Client: The target is a DUF3077 domain-containing protein from Pseudomonas.

Target sequence: MSKLKPLQSNLCQTPVFYYDADAPLTDLHECATQRCNAARDLMYSISCLGFSQIDDKDLRHFSTAAWLLLQDGCDVLAAIGWKMDHSAAH

Starting minibinder sequence: DRKEKLEKLKKELEEAEKEEDKLSRLLSMLKIIAKLLVLASEEEATEAFEKLAFFLKALVENPDDPDEFEKAVDDMAEFVIEWIKKLQSE

Here is the predicted structure of the unmutated complex.
């Protein structure tokens, strides 16, 4: 049986979303980078579409989507041993 | 090429800091962060992804608090300044 670990993006009472910590490292890395890059591209698109009249609620909705992607991506990166504290040149 | 792109982004940051509107400053910061993530290696980007997740989570958790919004924007700017310096020093 694969070892399932809960994602930090579970904000409700009982964790519902998990990732397979025993998946091949290449699959873990691909899924993590897909999520982080999607969040990066979402932020870029929002900033370039001329949302100068958008209000704080609009930005909060976009930030929630980006946070979900980044948190899930970062959780998986940490699982494959990627951490901020290893050094600037990892 | 990377040095030229980093210097251009540093100038963009200086201009973004002059914007009086907090929402406009945040959108500018997100654009600069997205461009830096394209330039960064995977190891360099991991720290930025985790910090960005933290800032975005703060925006989601405190949606109607103008002091927390301003703090999050200022914290992002401080992070971007330090991150550009780190990337320039390699």
């Amino acid at each position: 049986m694969s070892k399932l670990k809960p994602l930090q993006s579970n904000l409700c009472q009982t964790p519902v979303f998990y990732y397979d910590a025993d998946a091949p490292l290449t699959d873990l890395h691909e899924c993590a980078t897909q999520r982080c890059n999607a969040a990066r591209d979402l932020m870029y698109s929002i900033s370039c579409l001329g949302f100068s009249q958008i209000d704080d609620k609009d930005l909060r909705h976009f930030s929630t989507a980006a946070w979900l992607l980044l948190q899930d991506g970062c959780d998986v990166l940490a699982a494959i041993g990627w951490k901020m504290d290893h050094s600037a040149a990892h | 090429d990377r040095k030229e792109k980093l210097e251009k982004l540093k100038k963009e940051l200086e201009e973004a800091e002059k914007e009086e509107d907090k929402l406009s400053r945040l959108l500018s910061m997100l654009k600069i962060i997205a461009k830096l993530l394209v330039l960064a290696s995977e190891e360099e980007a991991t720290e930025a992804f985790e910090k960005l997740a933290f800032f975005l989570k703060a925006l989601v958790e405190n949606p109607d608090d103008p002091d927390e919004f301003e703090k999050a924007v200022d914290d992002m700017a401080e992070f971007v300044i330090e991150w550009i310096k780190k990337l320039q020093s390699e």

Consultant: All the structures and binding effects here come from computational prediction, and none from laboratory measurement.

Client: The binder's loop residue P63 rests against the target's R60. Is P63→V predicted to be good or bad for binding?

Consultant: Neither, so the starting design remains the incumbent. Valine still lies against R60, and the binder's D64 gains a salt bridge to that arginine, while binder L52 and L56 lose some packing. The gains and losses may cancel.

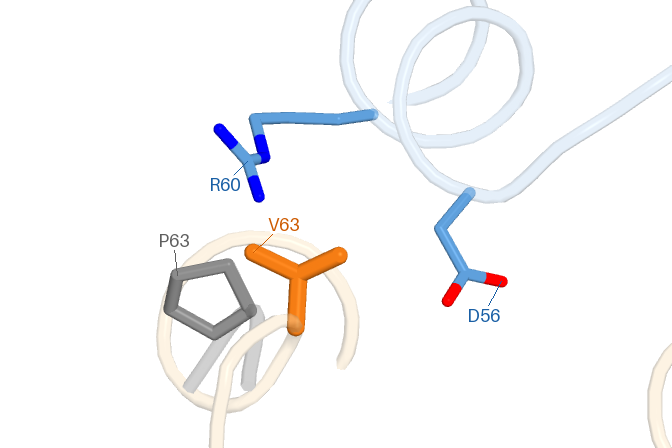
P63→V near target D56 and R60, with the old side chain gray, the new one orange and target residues blue. Here and below, any dashes link polar atoms that lie close in one sampled model; some don't hold up in repeat predictions, and the text doesn't count them.

Client: Binder V60, in helix 3, sits against target T64, and P63 against R60. Would you class V60→H/P63→A as affinity-enhancing, affinity-reducing or neutral?

Consultant: Neutral in the prediction, and the pair is not kept. Histidine adds a hydrogen bond to T64, and alanine keeps the R60 contact. A new hydrogen bond need not pay, since polar groups give up water to form it, though the two substitutions could also be masking each other.

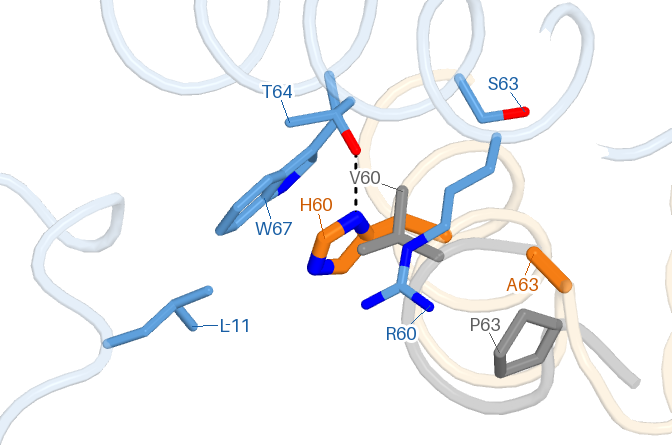
V60→H/P63→A with target L11, R60, S63, T64 and W67.

Client: Binder K57 lies against target W67. Does K57→E leave binding intact?

Consultant: Yes, predicted binding is essentially untouched, and the incumbent stands. The glutamate cannot be placed with confidence, however, so this says little about what W67 prefers beside it.

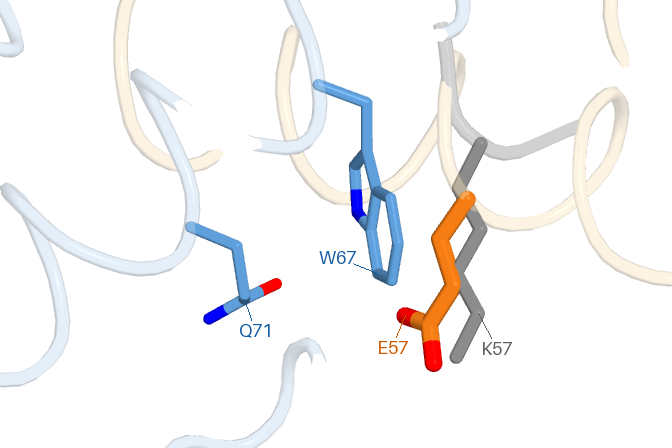
K57→E with target W67 and Q71.

Client: L37, in the binder's helix 2, leans on target R40. In deciding what to keep, should we expect L37→M to bind worse than the incumbent?

Consultant: No, it should bind about the same, so leucine stays. Methionine meets R40 too. Either greasy side chain can plausibly cover the hydrocarbon stretch of an arginine.

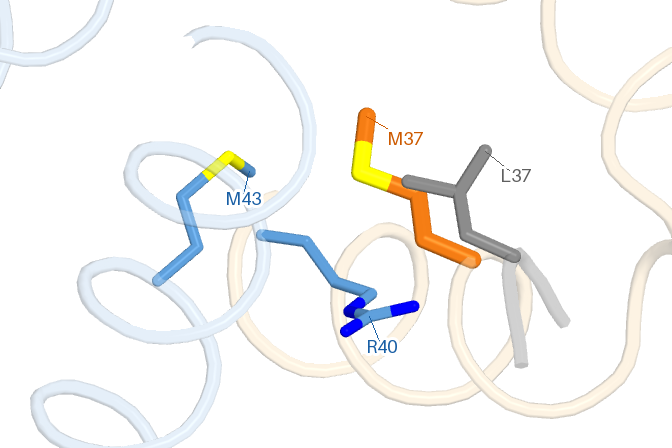
L37→M with target R40 and M43.

Client: Binder A53 touches target L70. Does A53→S make the binder less effective?

Consultant: No, it is predicted to be equally effective and is not adopted. Serine keeps the L70 contact and forms a hydrogen bond to target Q71. It seems small enough to fit, but its hydroxyl brings no evident advantage.

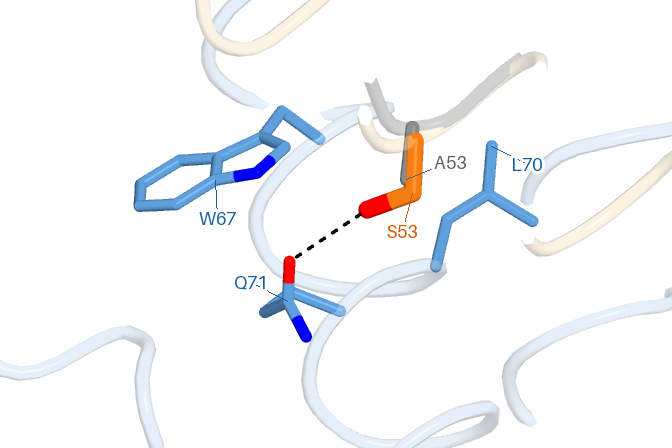
A53→S with target W67, L70 and Q71.

Client: Binder E42, in helix 3, lies against target H29 and hydrogen-bonds to it. How should E42→R rank against the incumbent?

Consultant: Level with it in the prediction, so glutamate stays. Arginine makes the same kinds of contact with H29. Histidine can donate or accept a hydrogen bond, which may let it partner either residue in this design.

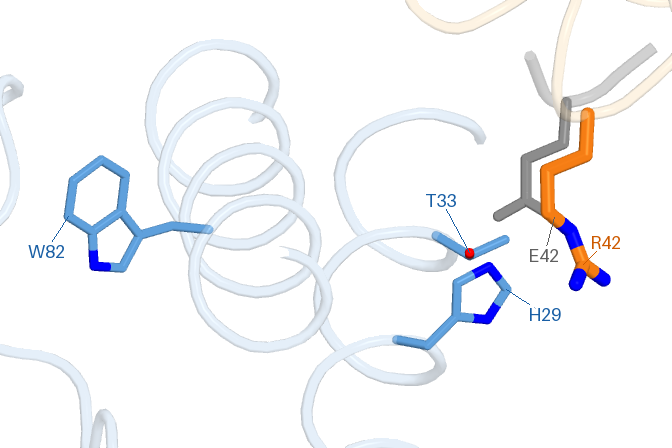
E42→R with target H29, T33 and W82.

Client: Back to binder V60, which contacts target T64. Is V60→A good or bad for binding?

Consultant: Good, by a large predicted margin, and this design becomes the incumbent. Alanine nestles against both S63 and T64 of the target. My inference is that its short side chain lets the helices sit closer, which neither valine nor the histidine tried earlier would allow. Alanine also favors a helix more than valine does.

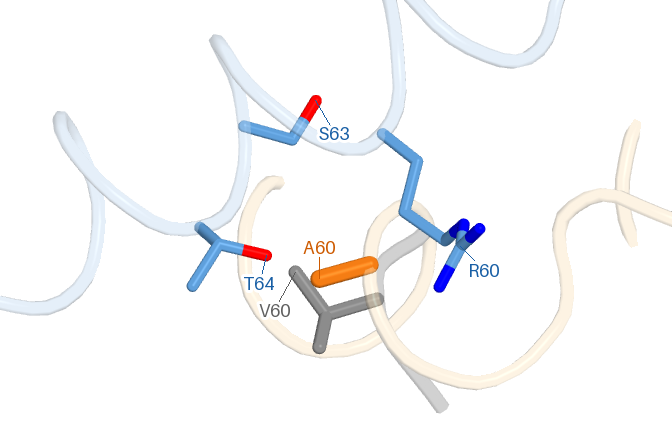
V60→A with target R60, S63 and T64.

Client: Binder K35 only grazes target Y44, while A53 sits against L70. Is K35→W/A53→Q affinity-enhancing, affinity-reducing or neutral?

Consultant: Strongly affinity-reducing in the prediction, so it is discarded. Neither new side chain has a reliable modelled position. Glutamine may be too long for a site that accommodates alanine and serine, but the bulky tryptophan could just as well be responsible.

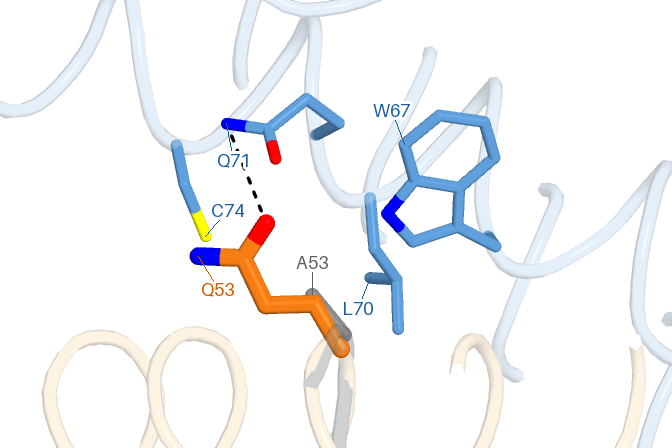
A53→Q with target W67, L70, Q71 and C74.

Client: Binder P63 still rests on target R60. Does P63→W leave binding intact?

Consultant: No, it is predicted to impair binding, and proline stays. Tryptophan spreads across target D56, L59 and R60, but binder L26 and F69 lose touch with target L59, and binder A60 with target S63. Since valine was tolerated here, the likely trouble is bulk, with the large ring displacing neighboring contacts.

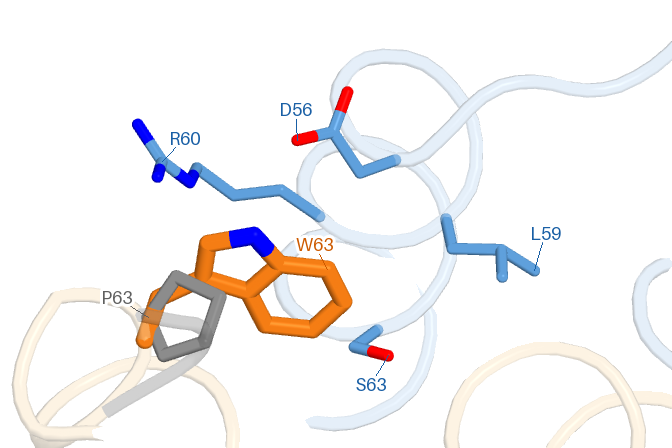
P63→W with target D56, L59, R60 and S63.

Client: F49, in the binder's helix 3, packs against target C36, L70 and C74. Should F49→Y bind worse than the incumbent?

Consultant: No, it should bind better, and it becomes the new incumbent, carrying A60 along. Tyrosine keeps those partners and also reaches target L77. Elsewhere, binder I33 meets target M43, T46 meets L77, and A53 meets Q71. The slightly longer side chain probably fills this mostly nonpolar patch more fully. No hydrogen bond from its hydroxyl is evident.

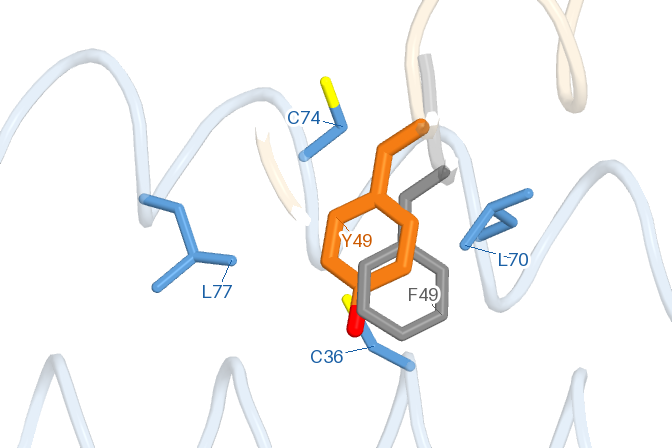
F49→Y with target C36, L70, C74 and L77.

Client: Binder S24, in helix 2, just brushes target F51. Does S24→K make the binder less effective?

Consultant: No, the prediction has it equally effective, and serine stays. Lysine finds no lasting contact with the target. It can probably point into solvent, with little lost at this rim position.

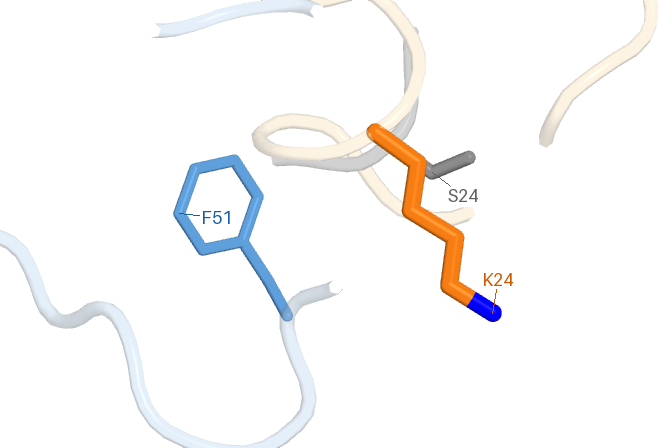
S24→K with target F51.

Client: The binder's loop residue D64 forms a salt bridge with target R60, but also lies near the like-charged target D56. Where should D64→G rank?

Consultant: Level with the incumbent in predicted binding, so it is not kept. Glycine has no steady contact with the target. Removing the aspartate takes away an attraction and a repulsion together, and these may roughly balance.

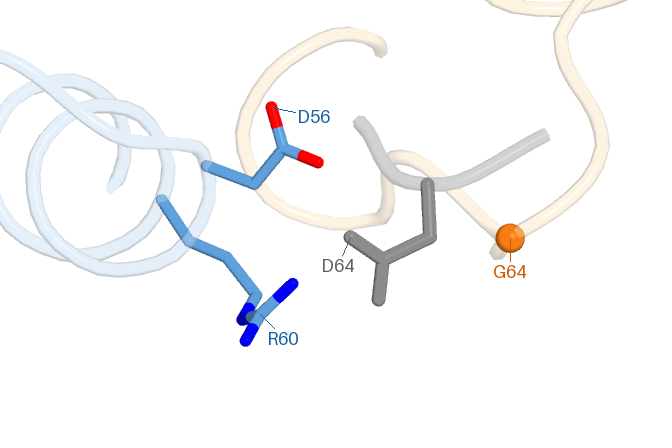
D64→G with target D56 and R60.

Client: The binder's own L59, in helix 3, makes only glancing contact with target R60 and S63. Is L59→T good or bad for binding?

Consultant: Bad, according to the prediction, so leucine stays. Threonine touches the same residues just as lightly. Binder L23 gains contact with target L59, but binder F69 loses it, and V38 leaves target R40. The effect may be indirect: leucine could support the binder's own packing, which a smaller, more polar residue would do less well.

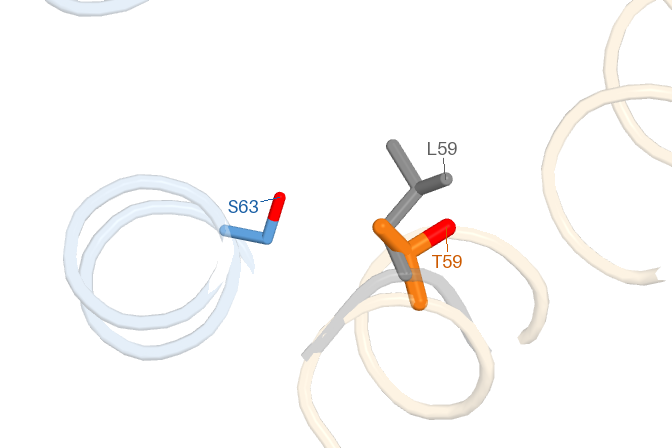
Binder L59→T with target S63.

Client: Binder L27 sits among target I46, F51 and I54, and binder L56 among M43, A66 and W67. How would you classify L27→S/L56→S?

Consultant: As sharply affinity-reducing in the model, and the incumbent stands. Binder S27 keeps only F51, and S56 loses M43. Binder Y49 also slips away from target C74 and L77. Small polar side chains probably leave these hydrophobic patches poorly filled, though I cannot divide the loss between the two substitutions.

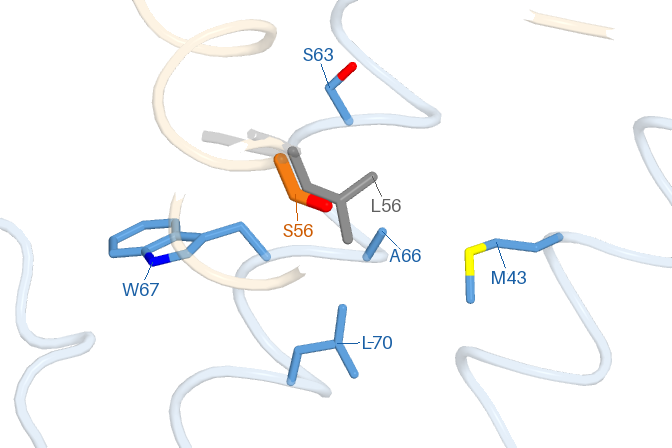
L56→S with target M43, S63, A66, W67 and L70.

Client: Take binder L59 again, with its faint contacts to target R60 and S63. Does L59→E leave binding intact?

Consultant: No, predicted binding is impaired, and it is set aside. Glutamate packs against S63 but forms no salt bridge with R60. Both polar replacements fare worse, which suggests that leucine's hydrophobic bulk matters more than direct contact with the target here.

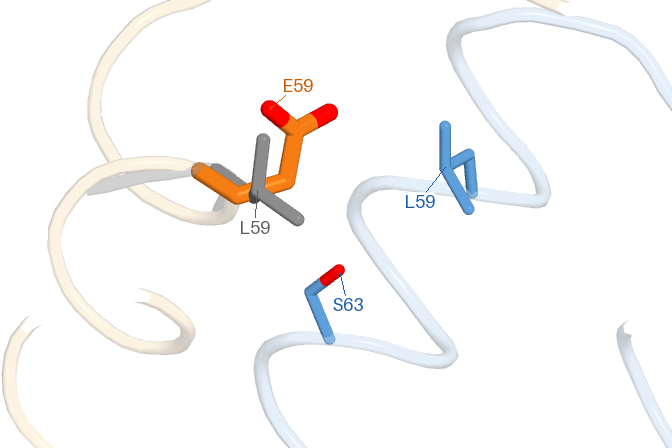
Binder L59→E with target L59 and S63.

Client: Binder E42 still touches and hydrogen-bonds to target H29. With A60 and Y49 now in place, should E42→R bind worse than the incumbent?

Consultant: Yes, far worse in the prediction, so glutamate stays. Arginine preserves the H29 contacts, yet binder I33 and L56 lose target M43, and A53 loses Q71. The local contacts do not explain the drop. The same substitution was neutral in the starting design, so tolerance in one background may not transfer to another.

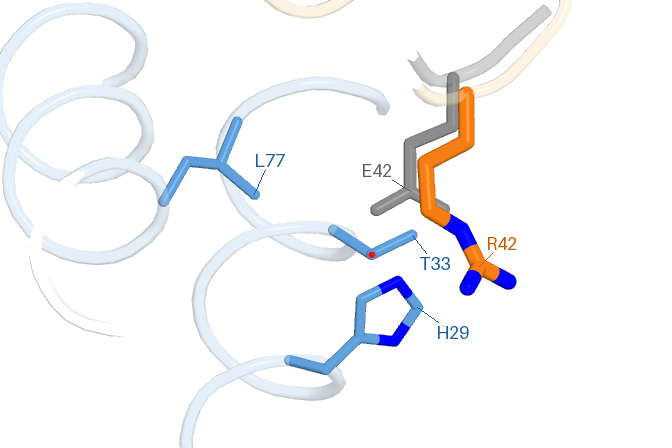
E42→R with target H29, T33 and L77.

Client: In the incumbent, binder E50 only skims target C74. Does E50→V make the binder less effective?

Consultant: Yes, it is predicted to be less effective and is dropped. Valine gets no better purchase on C74, and binder I33 loses target M43. The contacts offer little explanation, though a branched valine may suit helix 3 less well than glutamate.

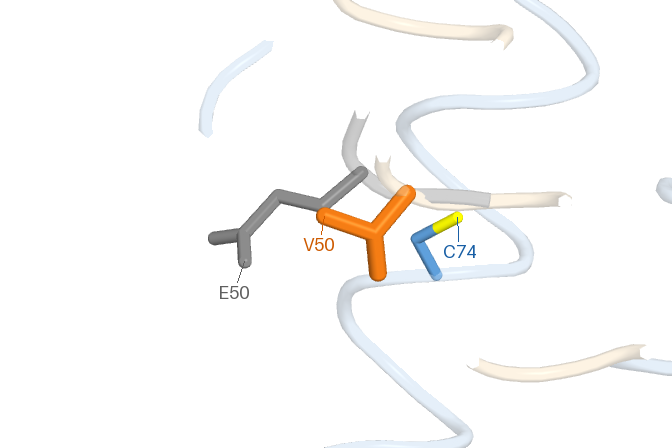
E50→V with target C74.

Client: Binder K57 still lies along target W67. How should K57→I rank against the incumbent?

Consultant: Far below it in predicted binding, so lysine stays. Isoleucine also touches W67, so the cause is unclear. A long, flexible side chain may lie along the ring more comfortably than a branched one. That would fit the neutral result for glutamate, although that came in the starting design and with an uncertain placement.

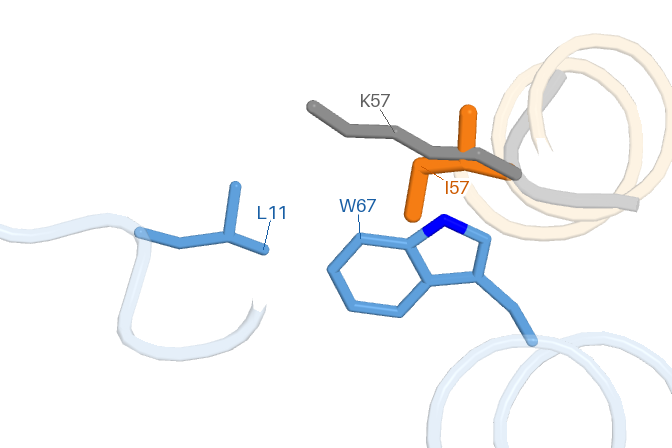
K57→I with target L11 and W67.

Client: Binder L23, in helix 2, now contacts target I54, and P63 contacts target R60. Is L23→K/P63→A good or bad for binding?

Consultant: Good, the prediction says, and this design takes over as incumbent. Lysine forms a salt bridge with target D56 and lies against target L59, while alanine keeps the R60 contact. Binder L30 and L56 gain target F62, although L26 loses target L59 and L56 loses M43. Lysine plausibly suits this edge by offering both a charge and a hydrocarbon stem, but neither substitution is tested alone, so the credit belongs to the pair.

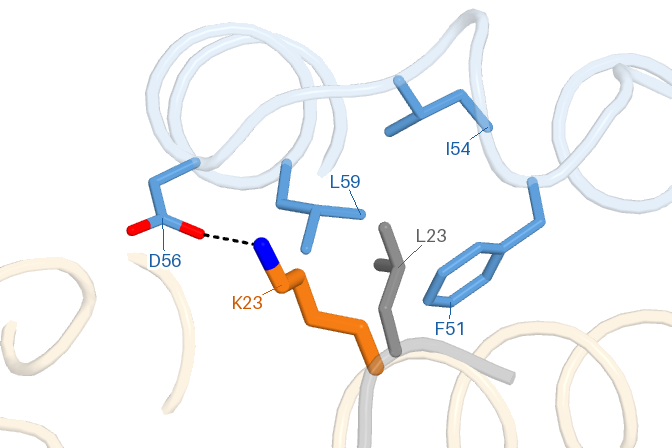
L23→K with target F51, I54, D56 and L59.

Client: Which design is best overall?

Consultant: That one, which carries L23→K/F49→Y/V60→A/P63→A. It is predicted to bind far better than the starting design, and its interface is modelled with confidence.

Final sequence: DRKEKLEKLKKELEEAEKEEDKKSRLLSMLKIIAKLLVLASEEEATEAYEKLAFFLKALAENADDPDEFEKAVDDMAEFVIEWIKKLQSE

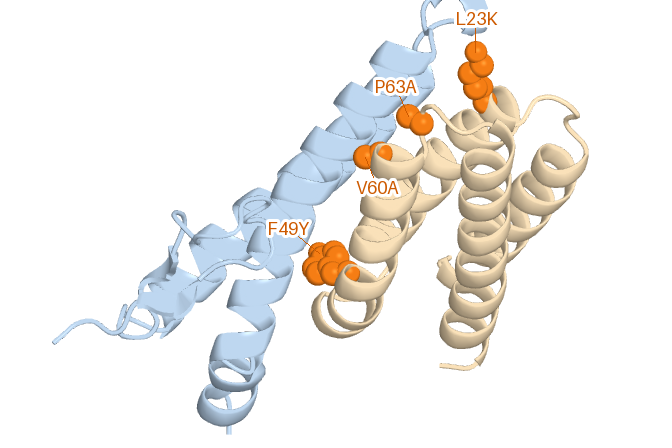
The final complex, with the target pale blue, the binder pale orange and side chains that differ from the start shown as orange spheres.

Client: What does this target want from a binder?

Consultant: The predictions favor a largely hydrophobic face built from helices 2 and 3. Binder L27 covers target I46 and I54, L30 and I33 meet M43, and L56 lies against F62, A66 and W67. At binder position 49, tyrosine is preferred to phenylalanine for the patch formed by target C36, L70, C74 and L77.

They favor small side chains where the chains come close: alanine at binder position 60 against target S63 and T64, alanine or serine at 53 against L70 and Q71, and something compact at 63 beside R60. Around the edge, they favor keeping binder E42 at target H29 and K57 along W67. Binder K23 beside target D56 is favored in combination with A63.

They argue against tryptophan at binder position 63, serines at 27 and 56 together, and the pairing of W35 with Q53. They also disfavor polar replacements for binder L59, branched residues such as valine at 50 or isoleucine at 57, and arginine at 42 in the improved design. Extra contacts or hydrogen bonds at one position do not reliably improve predicted binding, so each substitution is best judged by how the whole interface fits.